A binder for this site on a Micromonosporaceae polyketide cyclase/dehydrase has to satisfy two kinds of surface at once. Tryptophan, methionine and isoleucine side chains form a hydrophobic patch beside a histidine, while the nearby strands present a mixture of acidic and basic groups. All structures and binding effects described here are computed, not measured.

Target sequence: MTELLTLRGVVEAPPDQVAAVLLDVRPGGRSPFATEGSIEESDGDEFVVVRDGSRITVTVDRAARSVTQQGEWWYRGVTAVEPDPRGAQVVHRIYNVAPGHGWAVRMISRGPLRAAPAAFATHLEQLSRALGAVAWVEDD

Starting minibinder, 76 residues: SLNMTPKERVQRDADRIEAARLHEEFLTLLEQLGREGKITRKQREDHVANYVRRKYGPPPEQKVALLRELIAKLRQ

Folding the sequences together gives this model.
Amino acid sequence: MTELLTLRGVVEAPPDQVAAVLLDVRPGGRSPFATEGSIEESDGDEFVVVRDGSRITVTVDRAARSVTQQGEWWYRGVTAVEPDPRGAQVVHRIYNVAPGHGWAVRMISRGPLRAAPAAFATHLEQLSRALGAVAWVEDD
Amino acid sequence: SLNMTPKERVQRDADRIEAARLHEEFLTLLEQLGREGKITRKQREDHVANYVRRKYGPPPEQKVALLRELIAKLRQ
């Protein structure tokens, strides 16, 4: 498993309040980090979202304040809420979990990796509005 | 859409599994042709780029058809 990208943002709200919104990722929920699509039957905090023939397994870990989005091949996205003196830090990590074909993953992942920072900034803004709290993307 | 019949769901799952198998076959074939010296690294990358560029809407049966076409061309 290889980390491909890390994105960080700050939200000026307590971590539990941020997580209450961010982890609410089922349909009709409040999270801007939810995966779009239809849900196939699953167990509580683990479910599968289907969009356009692709399956994403979503796992909510309430103790870790994290959501994992797992594709069928290489993609794993993890979004977590961590304590921070300014309130909370939202950390989004993208991993390559494919067992092989690294050359192909490098090619196919270019688009998603290029798009990820703008998408993260948008989702962070949506989280800011849902919480009524100031939020911004960190450079470091 | 979201309200598939049971038969449609079974067929979509079968196509999804087959697409994954063909995807693995496609990449493995490209690696083998590269090792055999039959294609260059750039040609291998171009085949993957062509696959990515030809994605349509994402129904699994369209992925199966595309991958079968691409694999058949590589084996000629």

At the start, the binder's first helix sets His23, Glu24, Leu27, Leu30 and Glu31 against the region of target Trp73, His101 and Trp103, with Arg16 beside target Arg55. Its second helix brings Arg44, Glu45, Val48 and Val52 to target Trp103, Met107 and Ile108. Each mutant is compared with the parent sequence, meaning the best design up to that point.

When it comes to Arg16 to Lys, predicted binding stays about where it was. The arginine, on the first helix, rests against target Arg55 despite their shared positive charge. The lysine has no lasting partner, while binder Lys63 now comes near Arg55, so one unfavorable pairing may simply replace another. Arg16 stays.

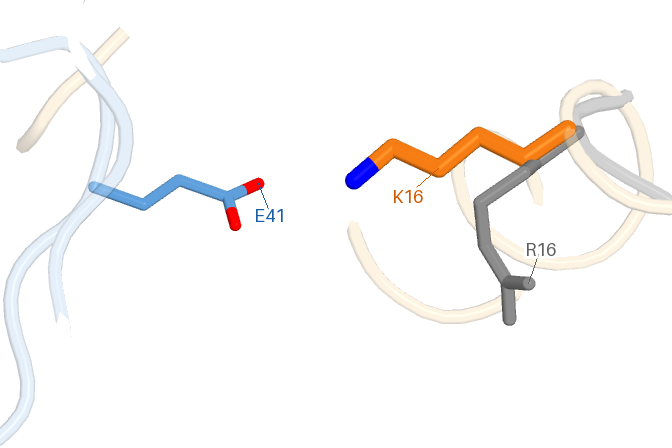
Arg16 to Lys near target Glu41, with the old binder laid onto the new pose, the old side chain in gray, the new one in orange and the target in blue. These views use one predicted model apiece and draw its polar contacts as dashes; the text goes by what most predictions agree on, which may be fewer bonds.

The predicted binding outcome for Glu24 to Gln together with Pro60 to Val is a gain. On the first helix, glutamine keeps the hydrogen bond that glutamate makes to target His101, but its packing shifts from that histidine to target Pro99. Binder Thr28 also gains a hydrogen bond to His101. Position 60, in the third helix, has no stable contact with the target as either residue. The visible changes cluster around position 24, but neither substitution can be credited alone. Both enter the parent sequence.

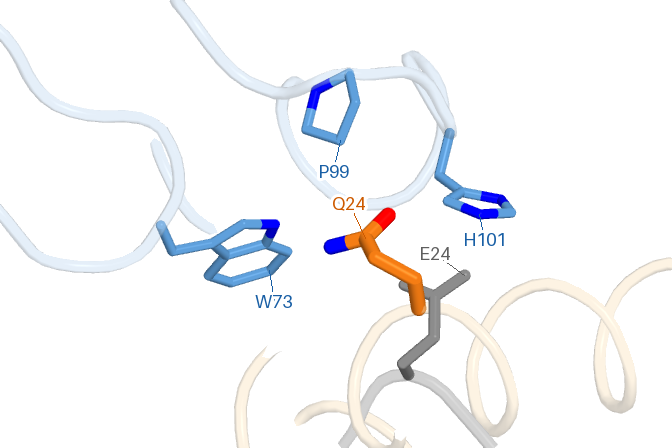
Glu24 to Gln, with target Trp73, Pro99 and His101.

Checked in silico, Tyr56 to Arg looks like a large downgrade. This loop tyrosine only grazes target Asp52 and Ser54, and the arginine just brushes Asp52, forming no salt bridge. Elsewhere, binder Arg12 loses its packing against target Glu40. Such small changes hardly explain the size of the loss; the ring may help shape the binder's own loop. Tyr56 is retained.

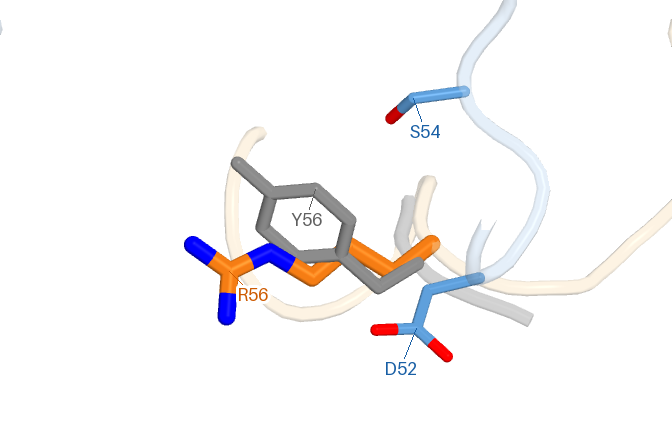
Tyr56 to Arg, with target Asp52 and Ser54.

When Leu27 to Met is modeled, the stability of the complex is essentially unaffected. From the first helix, leucine touches target Trp73, His101, Trp103 and Ala104. Methionine keeps only Trp73 and His101, and the hydrogen bond from binder Thr28 disappears. Another nonpolar chain of similar size apparently serves well enough, but offers no advantage, so the parent sequence keeps leucine.

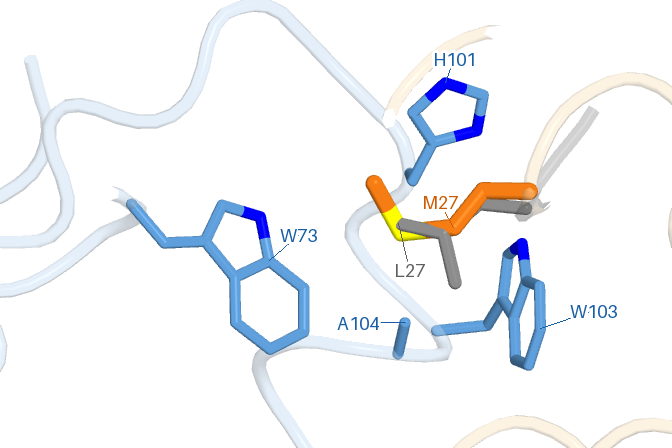
Leu27 to Met, with target Trp73, His101, Trp103 and Ala104.

Arg16 to Tyr seems to hurt predicted binding badly. The like-charge contact with target Arg55 is gone, but the binder adopts a different pose, with the tyrosine against target Trp73 and Ala98. An aromatic ring here may favor another, poorer arrangement of the whole interface, and removing an apparent repulsion is no guarantee of improvement. The substitution is dropped.

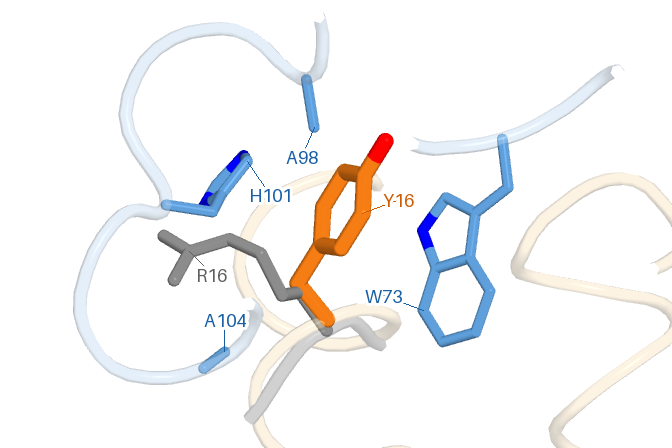
Arg16 to Tyr, with the old binder laid onto the new pose and target Trp73, Ala98, His101 and Ala104 drawn.

The Val48 to Phe mutant is predicted to engage the target more strongly than the parent sequence does. In the parent, this second-helix valine meets target Trp103 and Met107. Phenylalanine keeps both and also reaches Trp73, Ala104 and Ile108, spanning the hydrophobic patch. Binder Arg16 gains packing against target Glu72, while Arg12 stops packing against target Glu40 and Thr28 loses its hydrogen bond. The likeliest source of the gain is that the larger ring buries nonpolar surface beyond valine's reach. Phe48 is carried forward.

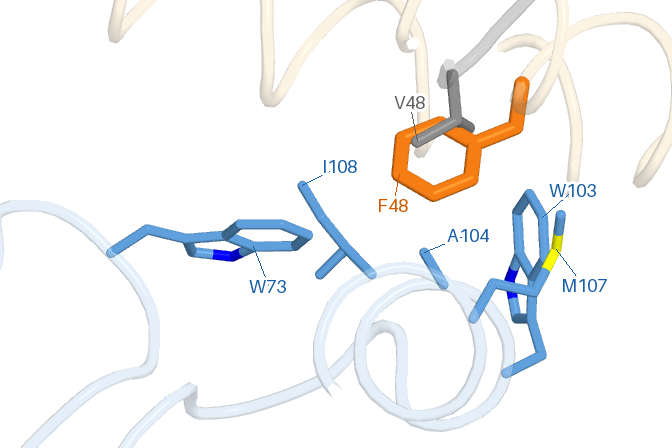
Val48 to Phe, with target Trp73, Trp103, Ala104, Met107 and Ile108.

As for Arg44 to Lys, computed binding remains about the same. Both side chains lie against target Trp103 from the second helix. Each offers a long, flexible stem and a positive tip, so the contact does not appear to need arginine's guanidinium group in particular. The parent sequence is unchanged.

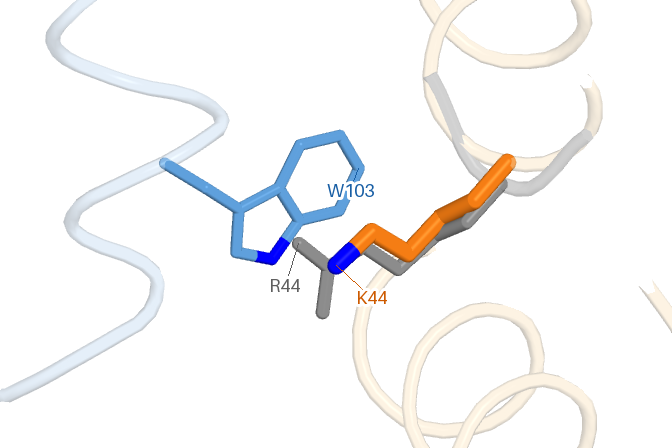
Arg44 to Lys, beside target Trp103.

For Arg44 to Met, with the parent sequence as the point of comparison, the predicted outcome is a wash. Methionine preserves the contact with target Trp103, and binder Arg41 comes near the similarly charged target Arg106. Since a neutral chain does about as well, position 44 probably contributes more through packing than through attraction between a cation and the ring. Arg44 remains.

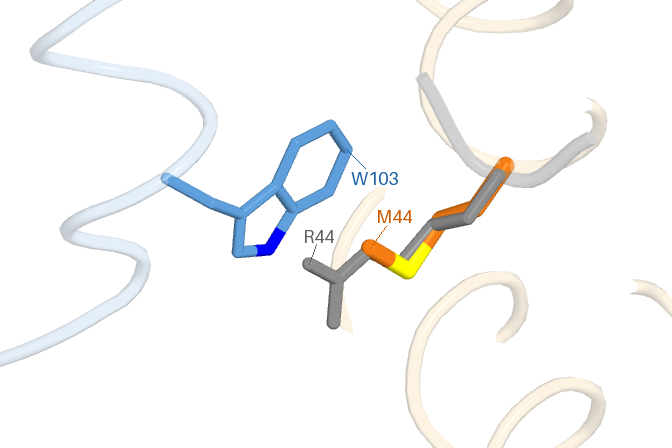
Arg44 to Met, beside target Trp103.

In silico, Arg44 to Tyr looks like a severe downgrade. Arginine leans on target Trp103, but the mutant cannot be placed reliably on the target, so there are no new contacts to interpret. A rigid ring may fail to fit where flexible chains do, though that is conjecture. The mutant is set aside.

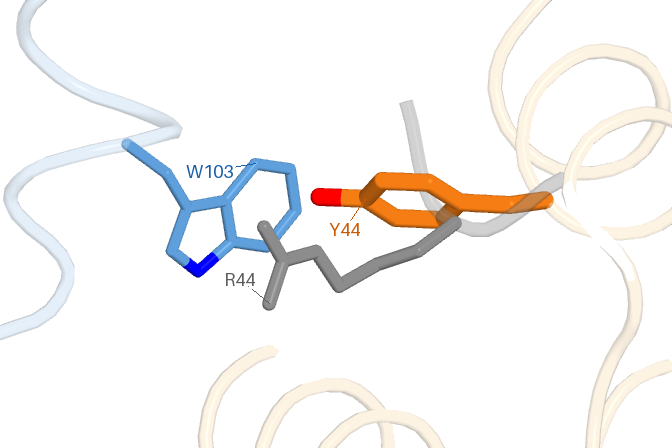
Arg44 to Tyr beside target Trp103, with the mutant laid onto the parent's pose.

When Arg16 to Asp and Phe48 to Ile are modeled together, the complex is greatly destabilized. In the parent sequence, Arg16 forms a salt bridge with target Glu72, and Phe48 covers the hydrophobic patch. The mutant yields no trustworthy bound arrangement. Aspartate could repel Glu72, and isoleucine could leave part of the patch uncovered, but their effects cannot be separated. Neither is kept.

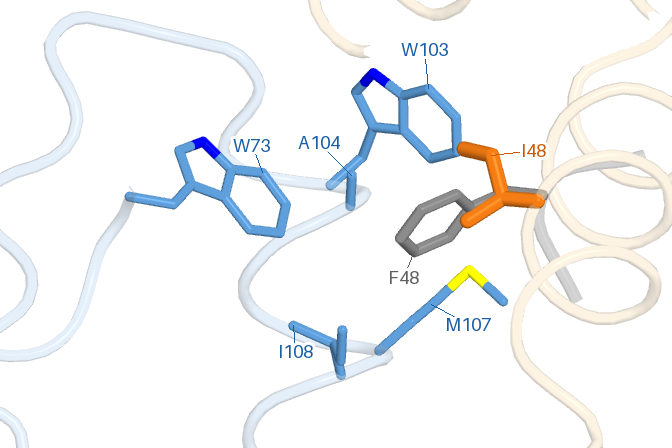
Phe48 to Ile, with the mutant laid onto the parent's pose among target Trp73, Trp103, Ala104, Met107 and Ile108.

Arg44 to Ser seems to hurt binding in the model. Serine makes only glancing contact with target Trp103, where arginine lies against it. Together with the lysine, methionine and tyrosine mutants, this suggests that the position needs both length to reach the tryptophan and flexibility to settle beside it. Arginine is retained.

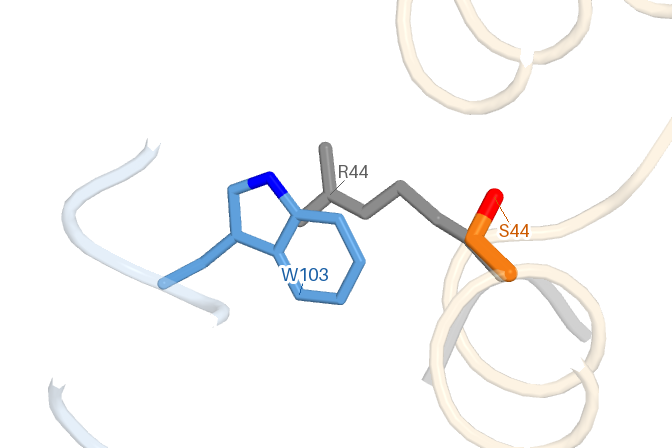
Arg44 to Ser, beside target Trp103.

The Glu45 to Asp mutant is expected to engage the target about as strongly as the parent sequence. Either acid touches target Met107 from the second helix. Shortening the chain by a methylene preserves both charge and contact, which plausibly explains the tolerance. Glu45 stays.

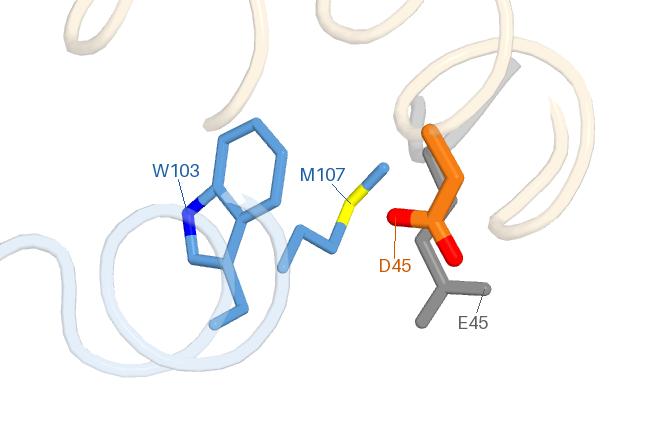
Glu45 to Asp, with target Trp103 and Met107.

When it comes to Gln24 to Asp, predicted binding gets better. Both residues hydrogen-bond to target His101, and a short carboxylate may hold that bond with less flexibility to lose. Earlier in the same helix, binder Arg12 regains its packing against target Glu40 and adds a salt bridge to target Glu41, although binder Asp13 also approaches that acid and Arg16 loses its packing against target Glu72. The benefit may therefore come partly from how the whole helix sits. Asp24 joins the parent sequence.

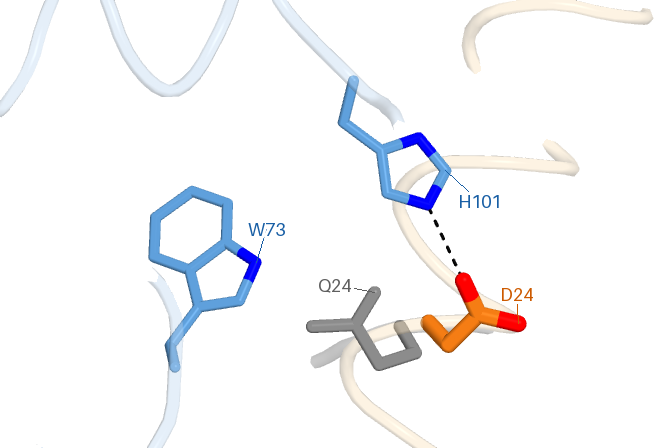
Gln24 to Asp, with target Trp73 and His101.

The computed binding outcome for Arg12 to Tyr is a wash. This first-helix arginine forms salt bridges with target Glu40 and Glu41, whereas tyrosine rests against Glu40 and hydrogen-bonds to it. Binder Arg16 loses its own bridge to Glu40, but binder Arg9 picks up Glu41, also nearing target Arg55. Neighboring polar groups seem able to compensate for one another here. Arg12 is kept.

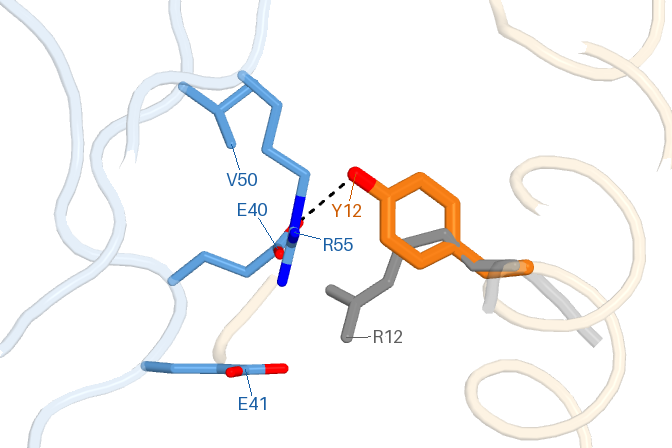
Arg12 to Tyr, with target Glu40, Glu41, Val50 and Arg55.

Checked computationally, Asp24 to Gln combined with Val52 to Tyr looks like a downgrade. Position 24 still hydrogen-bonds to target His101, and position 52, on the second helix, still meets target Ile108, so the contacts reveal little. Glutamine has already ranked below aspartate at position 24 and could account for the loss, leaving the tyrosine's own effect uncertain. Neither substitution is adopted.

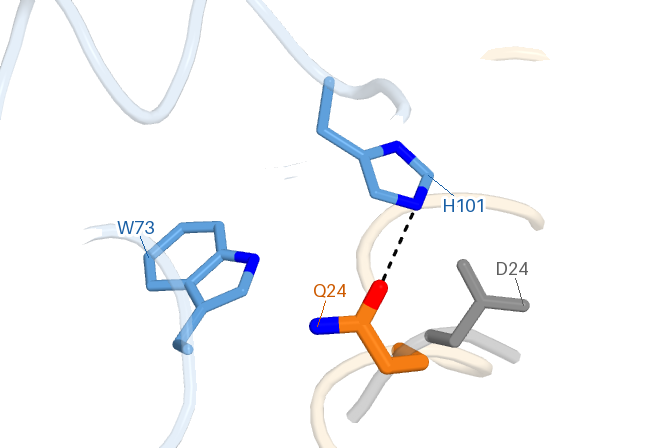
Asp24 to Gln, with target Trp73 and His101.

When Ala49 to Ile is modeled, the complex is about as stable as before. Alanine on the second helix scarcely reaches target Met107, while isoleucine makes fuller contact. Binder Gly57 gains a backbone-to-backbone hydrogen bond with target Asp52, but Arg16 loses its salt bridge to target Glu72. These changes may offset each other, and Ala49 stays.

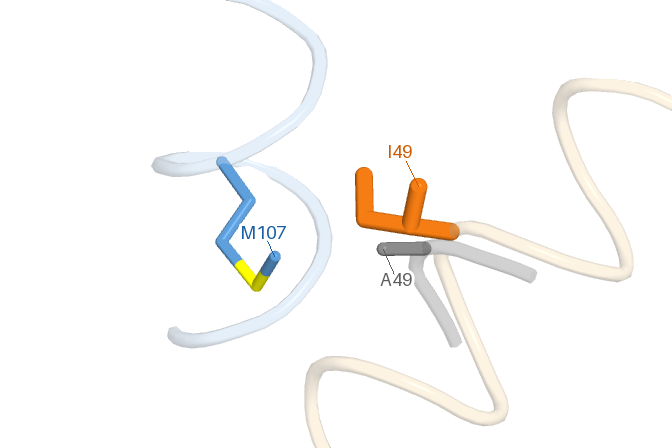
Ala49 to Ile, beside target Met107.

The best design in the series differs from the start by Glu24 to Asp, Val48 to Phe and Pro60 to Val. It ranks far above the start in predicted binding, and its interface is modeled with confidence.

Final sequence: SLNMTPKERVQRDADRIEAARLHDEFLTLLEQLGREGKITRKQREDHFANYVRRKYGPPVEQKVALLRELIAKLRQ

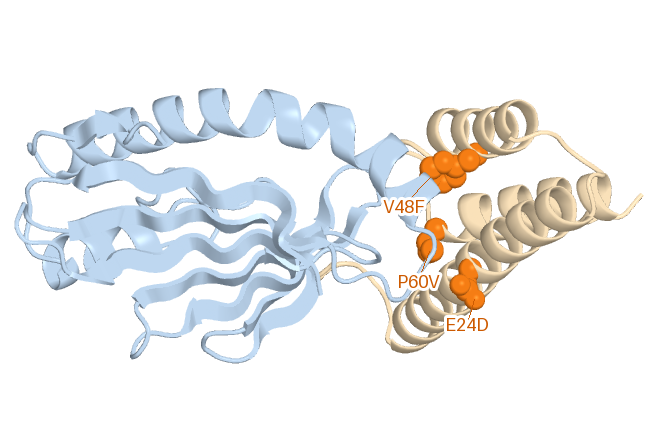
The whole final complex, with the target in pale blue, the binder in pale orange and the side chains that differ from the start as orange spheres.

For this target, the predictions favor a well-covered hydrophobic patch with polar contacts around it. At binder position 48, phenylalanine is preferred to valine, reaching across target Trp73, Trp103, Ala104, Met107 and Ile108. Binder His23, Leu27, Leu30 and Val52 complete the cover, with methionine tolerated at 27. Position 44 does best with a long, flexible chain against Trp103, charged or not, and position 45 accepts either acid. At target His101, aspartate is favored over glutamine at binder position 24, while binder Glu31, never varied, hydrogen-bonds to both His101 and Trp103.

Binder Arg12 and Arg16 pair with the acidic group of target Glu40, Glu41 and Glu72, though tyrosine at 12 and lysine at 16 each rank about level with their parents. Val60 is present without separate evidence of benefit. The predictions argue against tyrosine at 16 or 44, serine at 44, arginine in place of Tyr56, and the combination of aspartate at 16 with isoleucine at 48.